Side-chain chemistry at the interface between an antibody Fv and an archaeal AsnC/Lrp protein

The target was a transcription regulator from a Candidatus Bathyarchaeota archaeon, annotated as an AsnC/Lrp ligand binding domain-containing protein. The sequence used, which may represent one domain of it, was: MKAVVLAKLEPKGVVGTLESVRRIKGVTKAFFTFGRYDLIAFVEAPVLGDICRIVLEINKLPNVTSTETLLELQP

The binder was an antibody Fv with a heavy chain (HC) and a light chain (LC), and it began as: VH: EVQLVESGGGLVQPGGSLRLSCAASGFDIDSYPMHWVRQAPGKGLEWVASIDLELGYISYADSVKGRFTISADTSKNTAYLQMNSLRAEDTAVYYCARDSKIGFDYWGQGTLVTVSS VL: DIQMTQSPSSLSASVGDRVTITCRASQSVLSPLAWYQQKPGKAPKLLIYSASSLASGVPSRFSGSRSGTDFTLTISSLQPEDFATYYCQQLLLYPYTFGQGTKVEIK

The predicted pose of the binder on its target:
Amino acid sequence: MKAVVLAKLEPKGVVGTLESVRRIKGVTKAFFTFGRYDLIAFVEAPVLGDICRIVLEINKLPNVTSTETLLELQP
Amino acid sequence: EVQLVESGGGLVQPGGSLRLSCAASGFDIDSYPMHWVRQAPGKGLEWVASIDLELGYISYADSVKGRFTISADTSKNTAYLQMNSLRAEDTAVYYCARDSKIGFDYWGQGTLVTVSS
Amino acid sequence: DIQMTQSPSSLSASVGDRVTITCRASQSVLSPLAWYQQKPGKAPKLLIYSASSLASGVPSRFSGSRSGTDFTLTISSLQPEDFATYYCQQLLLYPYTFGQGTKVEIK
């Protein structure tokens, strides 16, 4: 199961935050973005409960202010 | 084959300086964060410094800030630790380690630094 | 800084025993937690990453788990080659602090 987590950061561009996100189990890729969101994380996990856990972990990082999660639509 | 080889350790007086080298092979140091970890005789592991060339990020332990400088030369695939104003408590085996971003998956064999009068 | 406190500091056990080592973080470190094995005169070796994932080439008798800020390394059936010192390390936030170590001796 795949998801994308979009995060708003304050302050944004803190490299340590990107390093922390990339270390969370289930995060396969992450980078900073411009625009409405400041960071995007690509997530893979076996079940929805694991995706939720990863989202909660990202929300707990020091400068993460909010997140939005987009789940993969599987036919 | 991934390999890390530390060099530059030795005996030095308090207040002196040493430069440690960590020669890497089997991977590019601009693709993996590199760390220095030290271990005083009979003691545990202490993280000292990190360099992430991909992200352009350097961090130090409070115990070495202002005295130690981590750097890298990608043309030589080598990380360095410049140690200034050395103190007796800096006496340790110094390891370099590669960070696979999930953990420190490859370590050198270490180089001994002894700070003694 | 995040302190990592290991317990016990040392233990003695017999071959075949189940051994449990704990590591407590002074604040939440989430999933980025590693366990290392170090034998005398050698560099540390990565055993467990992300709290519970087994590193490549590590025997399946090793396992890791997390409950809140408490992390556990378990050796299900201790072998003679498991005589070593074990360290946890948090990898969430700089400085990447290690626990103080747990020495495992074989009876």

The site on the target centred on a helix bearing V15, L18, E19, S20, R22 and R23, followed by the loop residues I24 and K25. Nearby lay K60, on a helix, and L61 and P62, in a loop. Binder residues carry the prefix HC or LC and are numbered sequentially along each chain, not by an antibody scheme; residues without a prefix belong to the target. All structures and binding outcomes here were predicted by computation, and none was measured. Each variant was built on and compared with the best design up to that point, called the working design.

With LC L91Q/L93A/Y94N in place, the binder was predicted to bind far worse than the starting design. LC L91 had packed against R23 and made a backbone hydrogen bond with it, LC L93 had rested on P62, and LC Y94 had both packed against E19 and hydrogen-bonded to it. No reliable pose emerged for the variant. Smaller or more polar side chains probably stripped too much packing surface from CDR-L3, although no single mutation could be blamed.

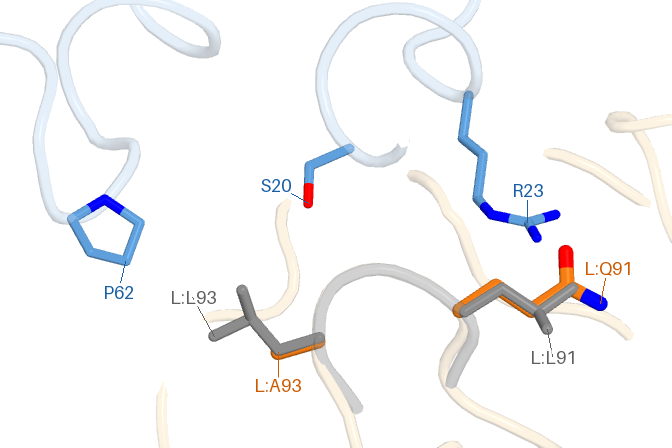
LC L93A and LC L91Q, overlaid on the earlier pose near S20, R23 and P62, with old side chains in gray, new ones in orange and target residues in blue. Throughout, dashed lines are the polar contacts of just the one model drawn; the text goes by what most predictions agree on, which may be fewer bonds.

The predicted result of LC P32F was much poorer binding. The compact proline in CDR-L1 had sat against R23, and with phenylalanine there the complex could not be modelled with confidence. In this setting the larger ring may have lacked room, or the loop may have depended on the rigidity of proline.

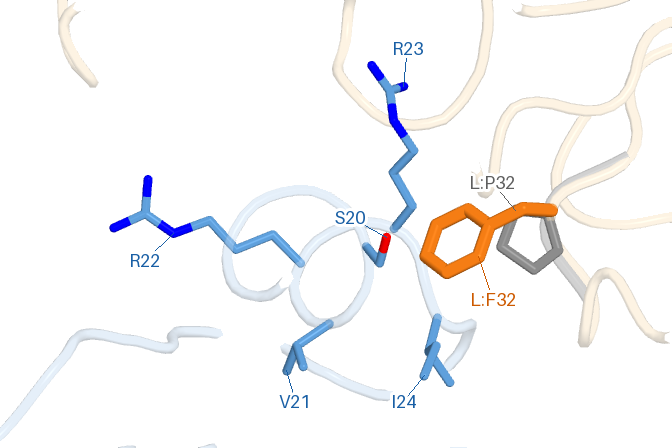
LC P32F overlaid on the earlier pose, with target residues S20, V21, R22, R23 and I24.

When LC L92F was modelled, it appeared to impair binding. Like the leucine, the phenylalanine packed against L61 and formed a backbone hydrogen bond with S20. The added bulk gained no new partner, but the contacts did not explain the decline.

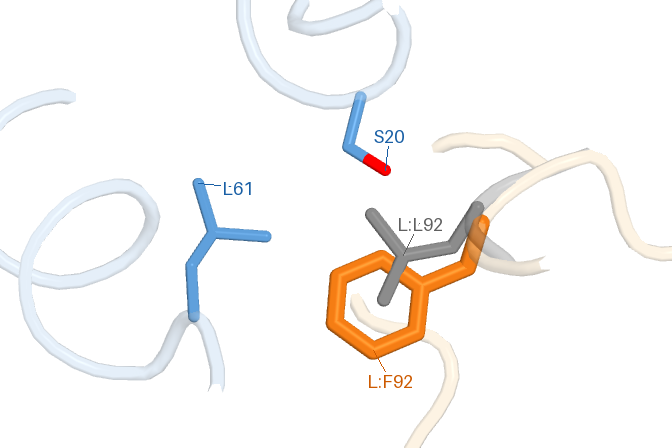
LC L92F beside target residues S20 and L61.

The effect of LC S52F/L91E on predicted binding was strongly detrimental. LC S52 had only grazed K25, whereas LC L91 had lain against R23, and the variant gave no dependable pose. Glutamate might seem a natural partner for arginine, but R23 already had a salt bridge to HC D99. A second acid may have been costly to bury where leucine had packed, though a contribution from LC S52F could not be excluded.

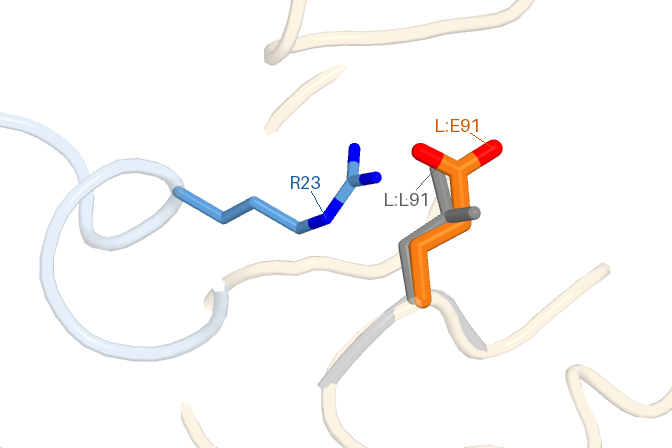
LC L91E overlaid on the earlier pose beside target R23.

The HC K101Y/LC S52D variant was set against the starting design, and its predicted binding was superior. HC K101, in CDR-H3, had held a positive charge close to R22. The tyrosine kept the backbone hydrogen bond to R23, packed against E19, R22 and R23, and added a hydrogen bond to R22. LC D52 made no stable contact, while HC L55 lost its packing on E19 and LC L92 its packing on L61. Replacing a repulsive charge with a ring that could lie along the long target side chains was the likeliest explanation, although the mutations were not tested separately. Both were carried forward in the new working design.

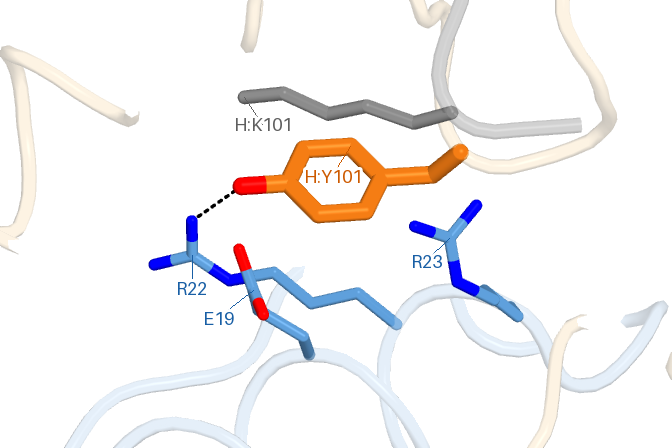
HC K101Y among target residues E19, R22 and R23.

With LC P32F/L92F/Y96F added, the binder was predicted to bind better. Where proline had touched only R23, LC F32 packed against S20, R23, I24 and L61. LC F92 gave up the backbone hydrogen bond to S20 and settled on P62, and LC F96 still packed on R23 but had no hydroxyl to bond with it. Elsewhere, LC Y49 gained packing on K25, LC L30 lost contact with E57 and L61, and LC S31 lost its hydrogen bond to E57.

This variant became the working design, even though two of its mutations had each been unfavorable alone in the starting design. The light chain seemed to have reseated itself, trading polar contacts for broader nonpolar packing. Whether that depended on pairing the two rings, on LC Y96F or on the previously adopted mutations could not be resolved.

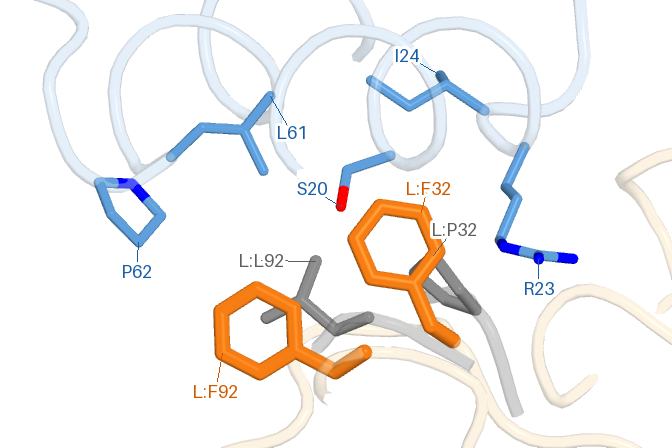
LC P32F and LC L92F with target residues S20, R23, I24, L61 and P62.

For HC D52S/E54K, the prediction was far poorer binding. In CDR-H2, HC D52 had sat near the like-charged E19, and HC E54 had formed a salt bridge with R22. The variant could not be placed confidently on the target. Serine should have eased the repulsion at E19, so the lysine, which turned attraction to R22 into repulsion, was the more probable cause.

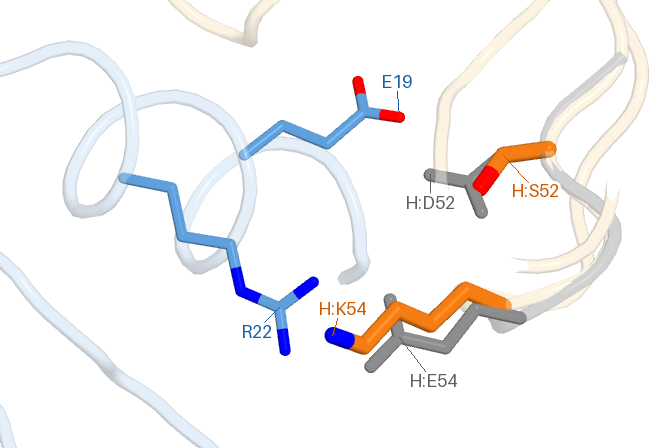
HC E54K and HC D52S overlaid on the earlier pose, with target residues E19 and R22.

Modelling HC Y101W/LC L30Q appeared to leave binding about the same. Tryptophan preserved the packing on E19, R22 and R23 and the backbone hydrogen bond to R23, but not the hydrogen bond to R22. LC Q30 packed on K60 as leucine had, and also hydrogen-bonded to its backbone. Either both mutations were tolerated or a loss offset a gain, and neither was retained.

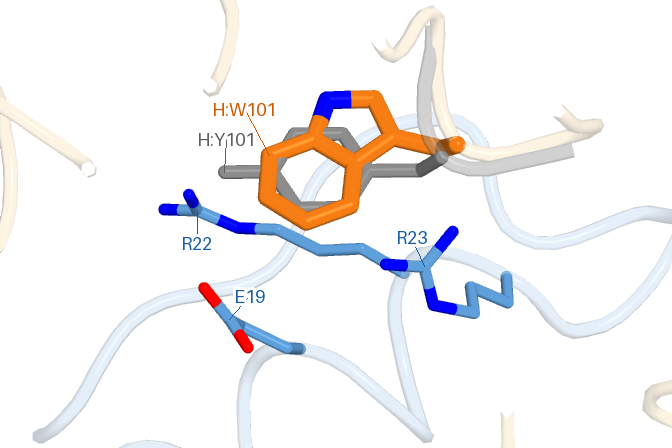
HC Y101W with target residues E19, R22 and R23.

The computed effect of HC L55I/LC S53G/LC F96W was detrimental. HC L55 had packed on V15 and L18, but the differently branched isoleucine reached only V15. Glycine lost the hydrogen bond and most of the contact that LC S53 had made with K25. LC W96 merely brushed E19 and R23, whereas phenylalanine had packed against R23. LC S31 regained its hydrogen bond to E57, which apparently did not compensate for the looser fit at the mutated positions.

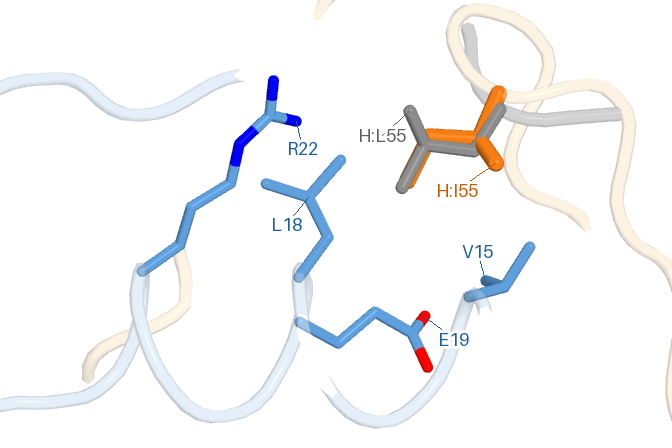
HC L55I with target residues V15, L18, E19 and R22.

Set against the working design, HC Y101R was predicted to be far inferior. No trustworthy pose remained to replace the one in which tyrosine had lain across E19, R22 and R23. Arginine removed the aromatic ring and returned a positive charge to the vicinity of two target arginines. Together with the earlier lysine and tryptophan, this suggested that the position preferred a neutral aromatic to a base.

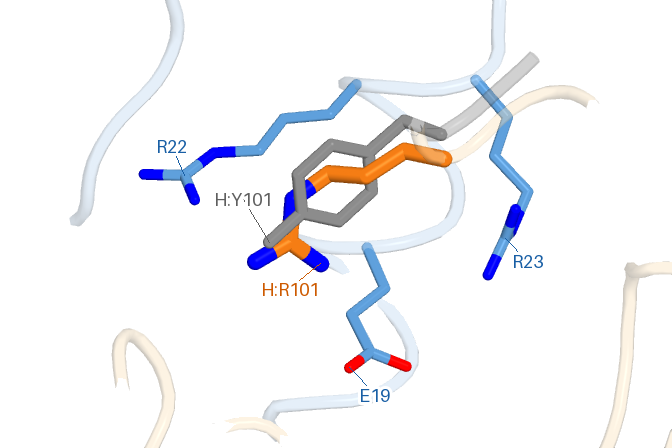
HC Y101R overlaid on the earlier pose near target residues E19, R22 and R23.

With HC Y101W/LC Y49T/LC Y94D in place, the binder was expected to bind far worse. HC W101 made the same contacts as it had before, and HC L55 regained packing on E19. However, LC T49 lost the packing of the framework tyrosine on K25, and LC D94 lost both the packing and the hydrogen bond to E19. Because tryptophan had been tolerated in another combination, suspicion fell on the light-chain mutations, particularly the one that put an acid in place of a partner of E19.

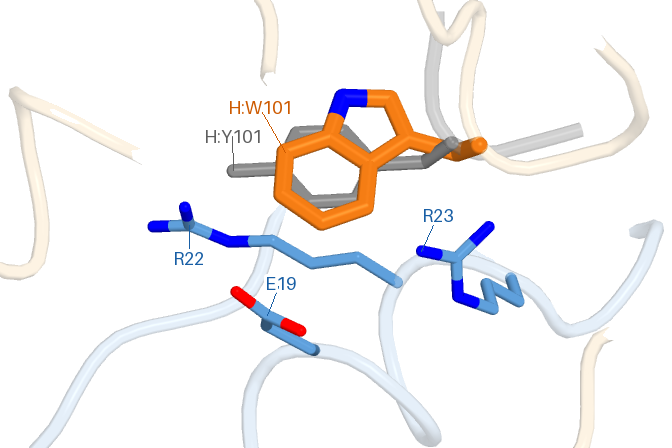
HC Y101W, as modelled in this combination, with target residues E19, R22 and R23.

HC Y101R/LC S53L/LC L91Q gave much poorer predicted binding. The replaced residues had engaged the helix from E19 to R23 (HC Y101), K25 (LC S53) and R23 (LC L91), and the variant had no well-defined pose. Since HC Y101R alone had done as much, little could be inferred about the other two mutations.

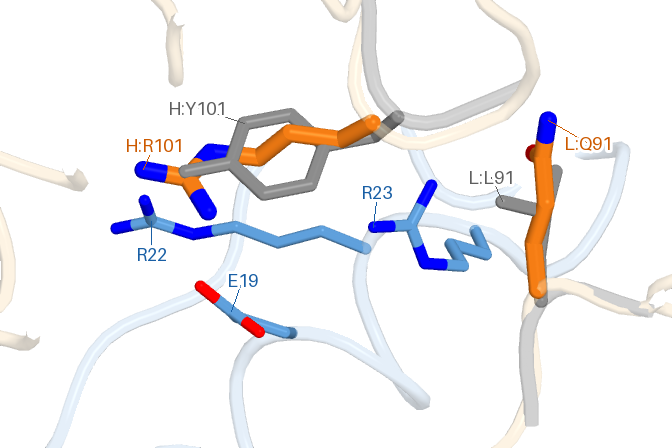
HC Y101R and LC L91Q overlaid on the earlier pose, with target residues E19, R22 and R23.

Modelled alone, HC E54K appeared to impair binding severely. It replaced the salt-bridge partner of R22 with a like charge, and again no confident complex was obtained. The charge reversal was therefore sufficient without HC D52S, which pointed to the pairing with R22 as an anchor of the interface.

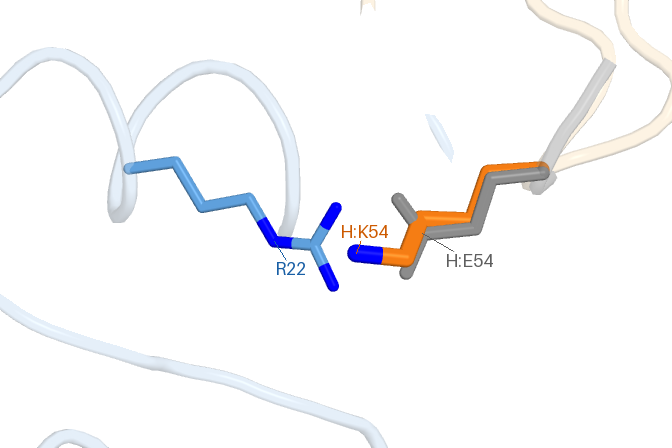
HC E54K overlaid on the earlier pose beside target R22.

The effect of LC S53T/L91F on predicted binding was unfavorable. Threonine reproduced the hydrogen bond and packing of serine on K25, although LC Y49 lost its contact with that lysine. LC F91 still packed on R23 but no longer made the backbone hydrogen bond. The larger ring may have displaced the loop, and either lost contact could have contributed.

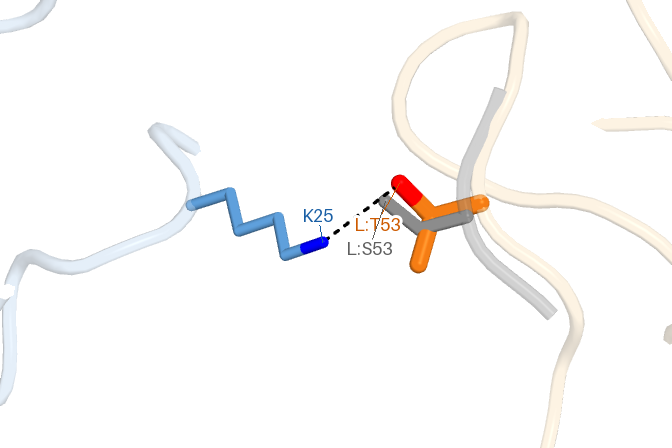
LC S53T beside target K25.

The HC D52N variant was compared with the working design, and its predicted binding was superior. Aspartate had placed a negative charge near E19, whereas asparagine hydrogen-bonded to it. The two side chains are almost the same size, so the gain plausibly came from exchanging a repelling carboxylate for an amide donor. The mutation was retained.

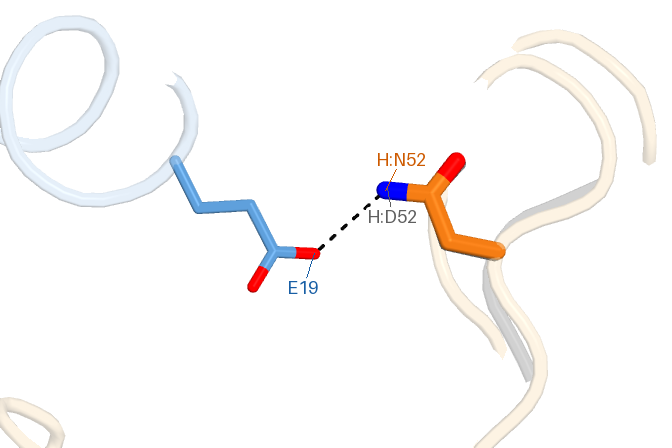
HC D52N beside target E19.

The best design overall thus carried HC D52N/K101Y and LC P32F/S52D/L92F/Y96F. It was predicted to bind far better than the starting design, with a confidently modelled interface, and its sequence was: VH: EVQLVESGGGLVQPGGSLRLSCAASGFDIDSYPMHWVRQAPGKGLEWVASINLELGYISYADSVKGRFTISADTSKNTAYLQMNSLRAEDTAVYYCARDSYIGFDYWGQGTLVTVSS VL: DIQMTQSPSSLSASVGDRVTITCRASQSVLSFLAWYQQKPGKAPKLLIYSADSLASGVPSRFSGSRSGTDFTLTISSLQPEDFATYYCQQLFLYPFTFGQGTKVEIK

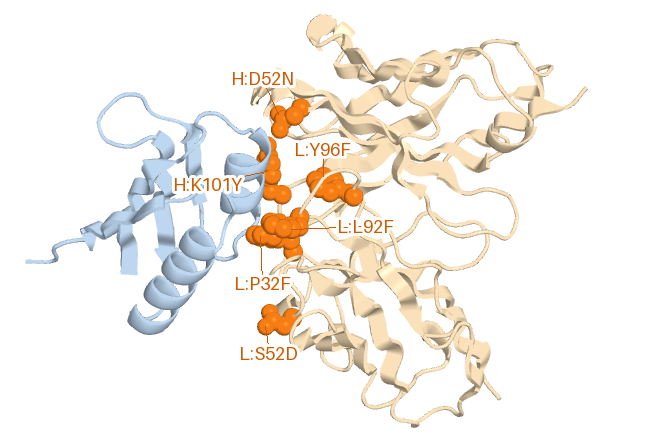
The whole final complex, with the target in pale blue, the binder in pale orange and side chains that differ from the start as orange spheres.

Taken together, the predictions favored a binder built around E19, R22 and R23. Acids at HC 54 and HC 99 paired with R22 and R23, respectively, while E19 was suited by neutral hydrogen-bond donors, asparagine at HC 52 and tyrosine at LC 94. An aromatic ring at HC 101 lay across all three target residues. Leucine at LC 91 combined packing with a backbone hydrogen bond to R23, and every variant that replaced it fared worse, though always in company with other mutations.

Around this core, the models favored nonpolar packing by HC L55 and HC Y57 at the V15 end of the helix and a small hydroxyl side chain at LC 53 for K25. Phenylalanines at LC 32 and LC 92 covered I24, L61 and P62, but were favorable only as part of a combination that included LC F96. The predictions argued against positive charge at HC 54 or HC 101, negative charge facing E19, and added bulk without evidence that the neighbouring residues could accommodate it.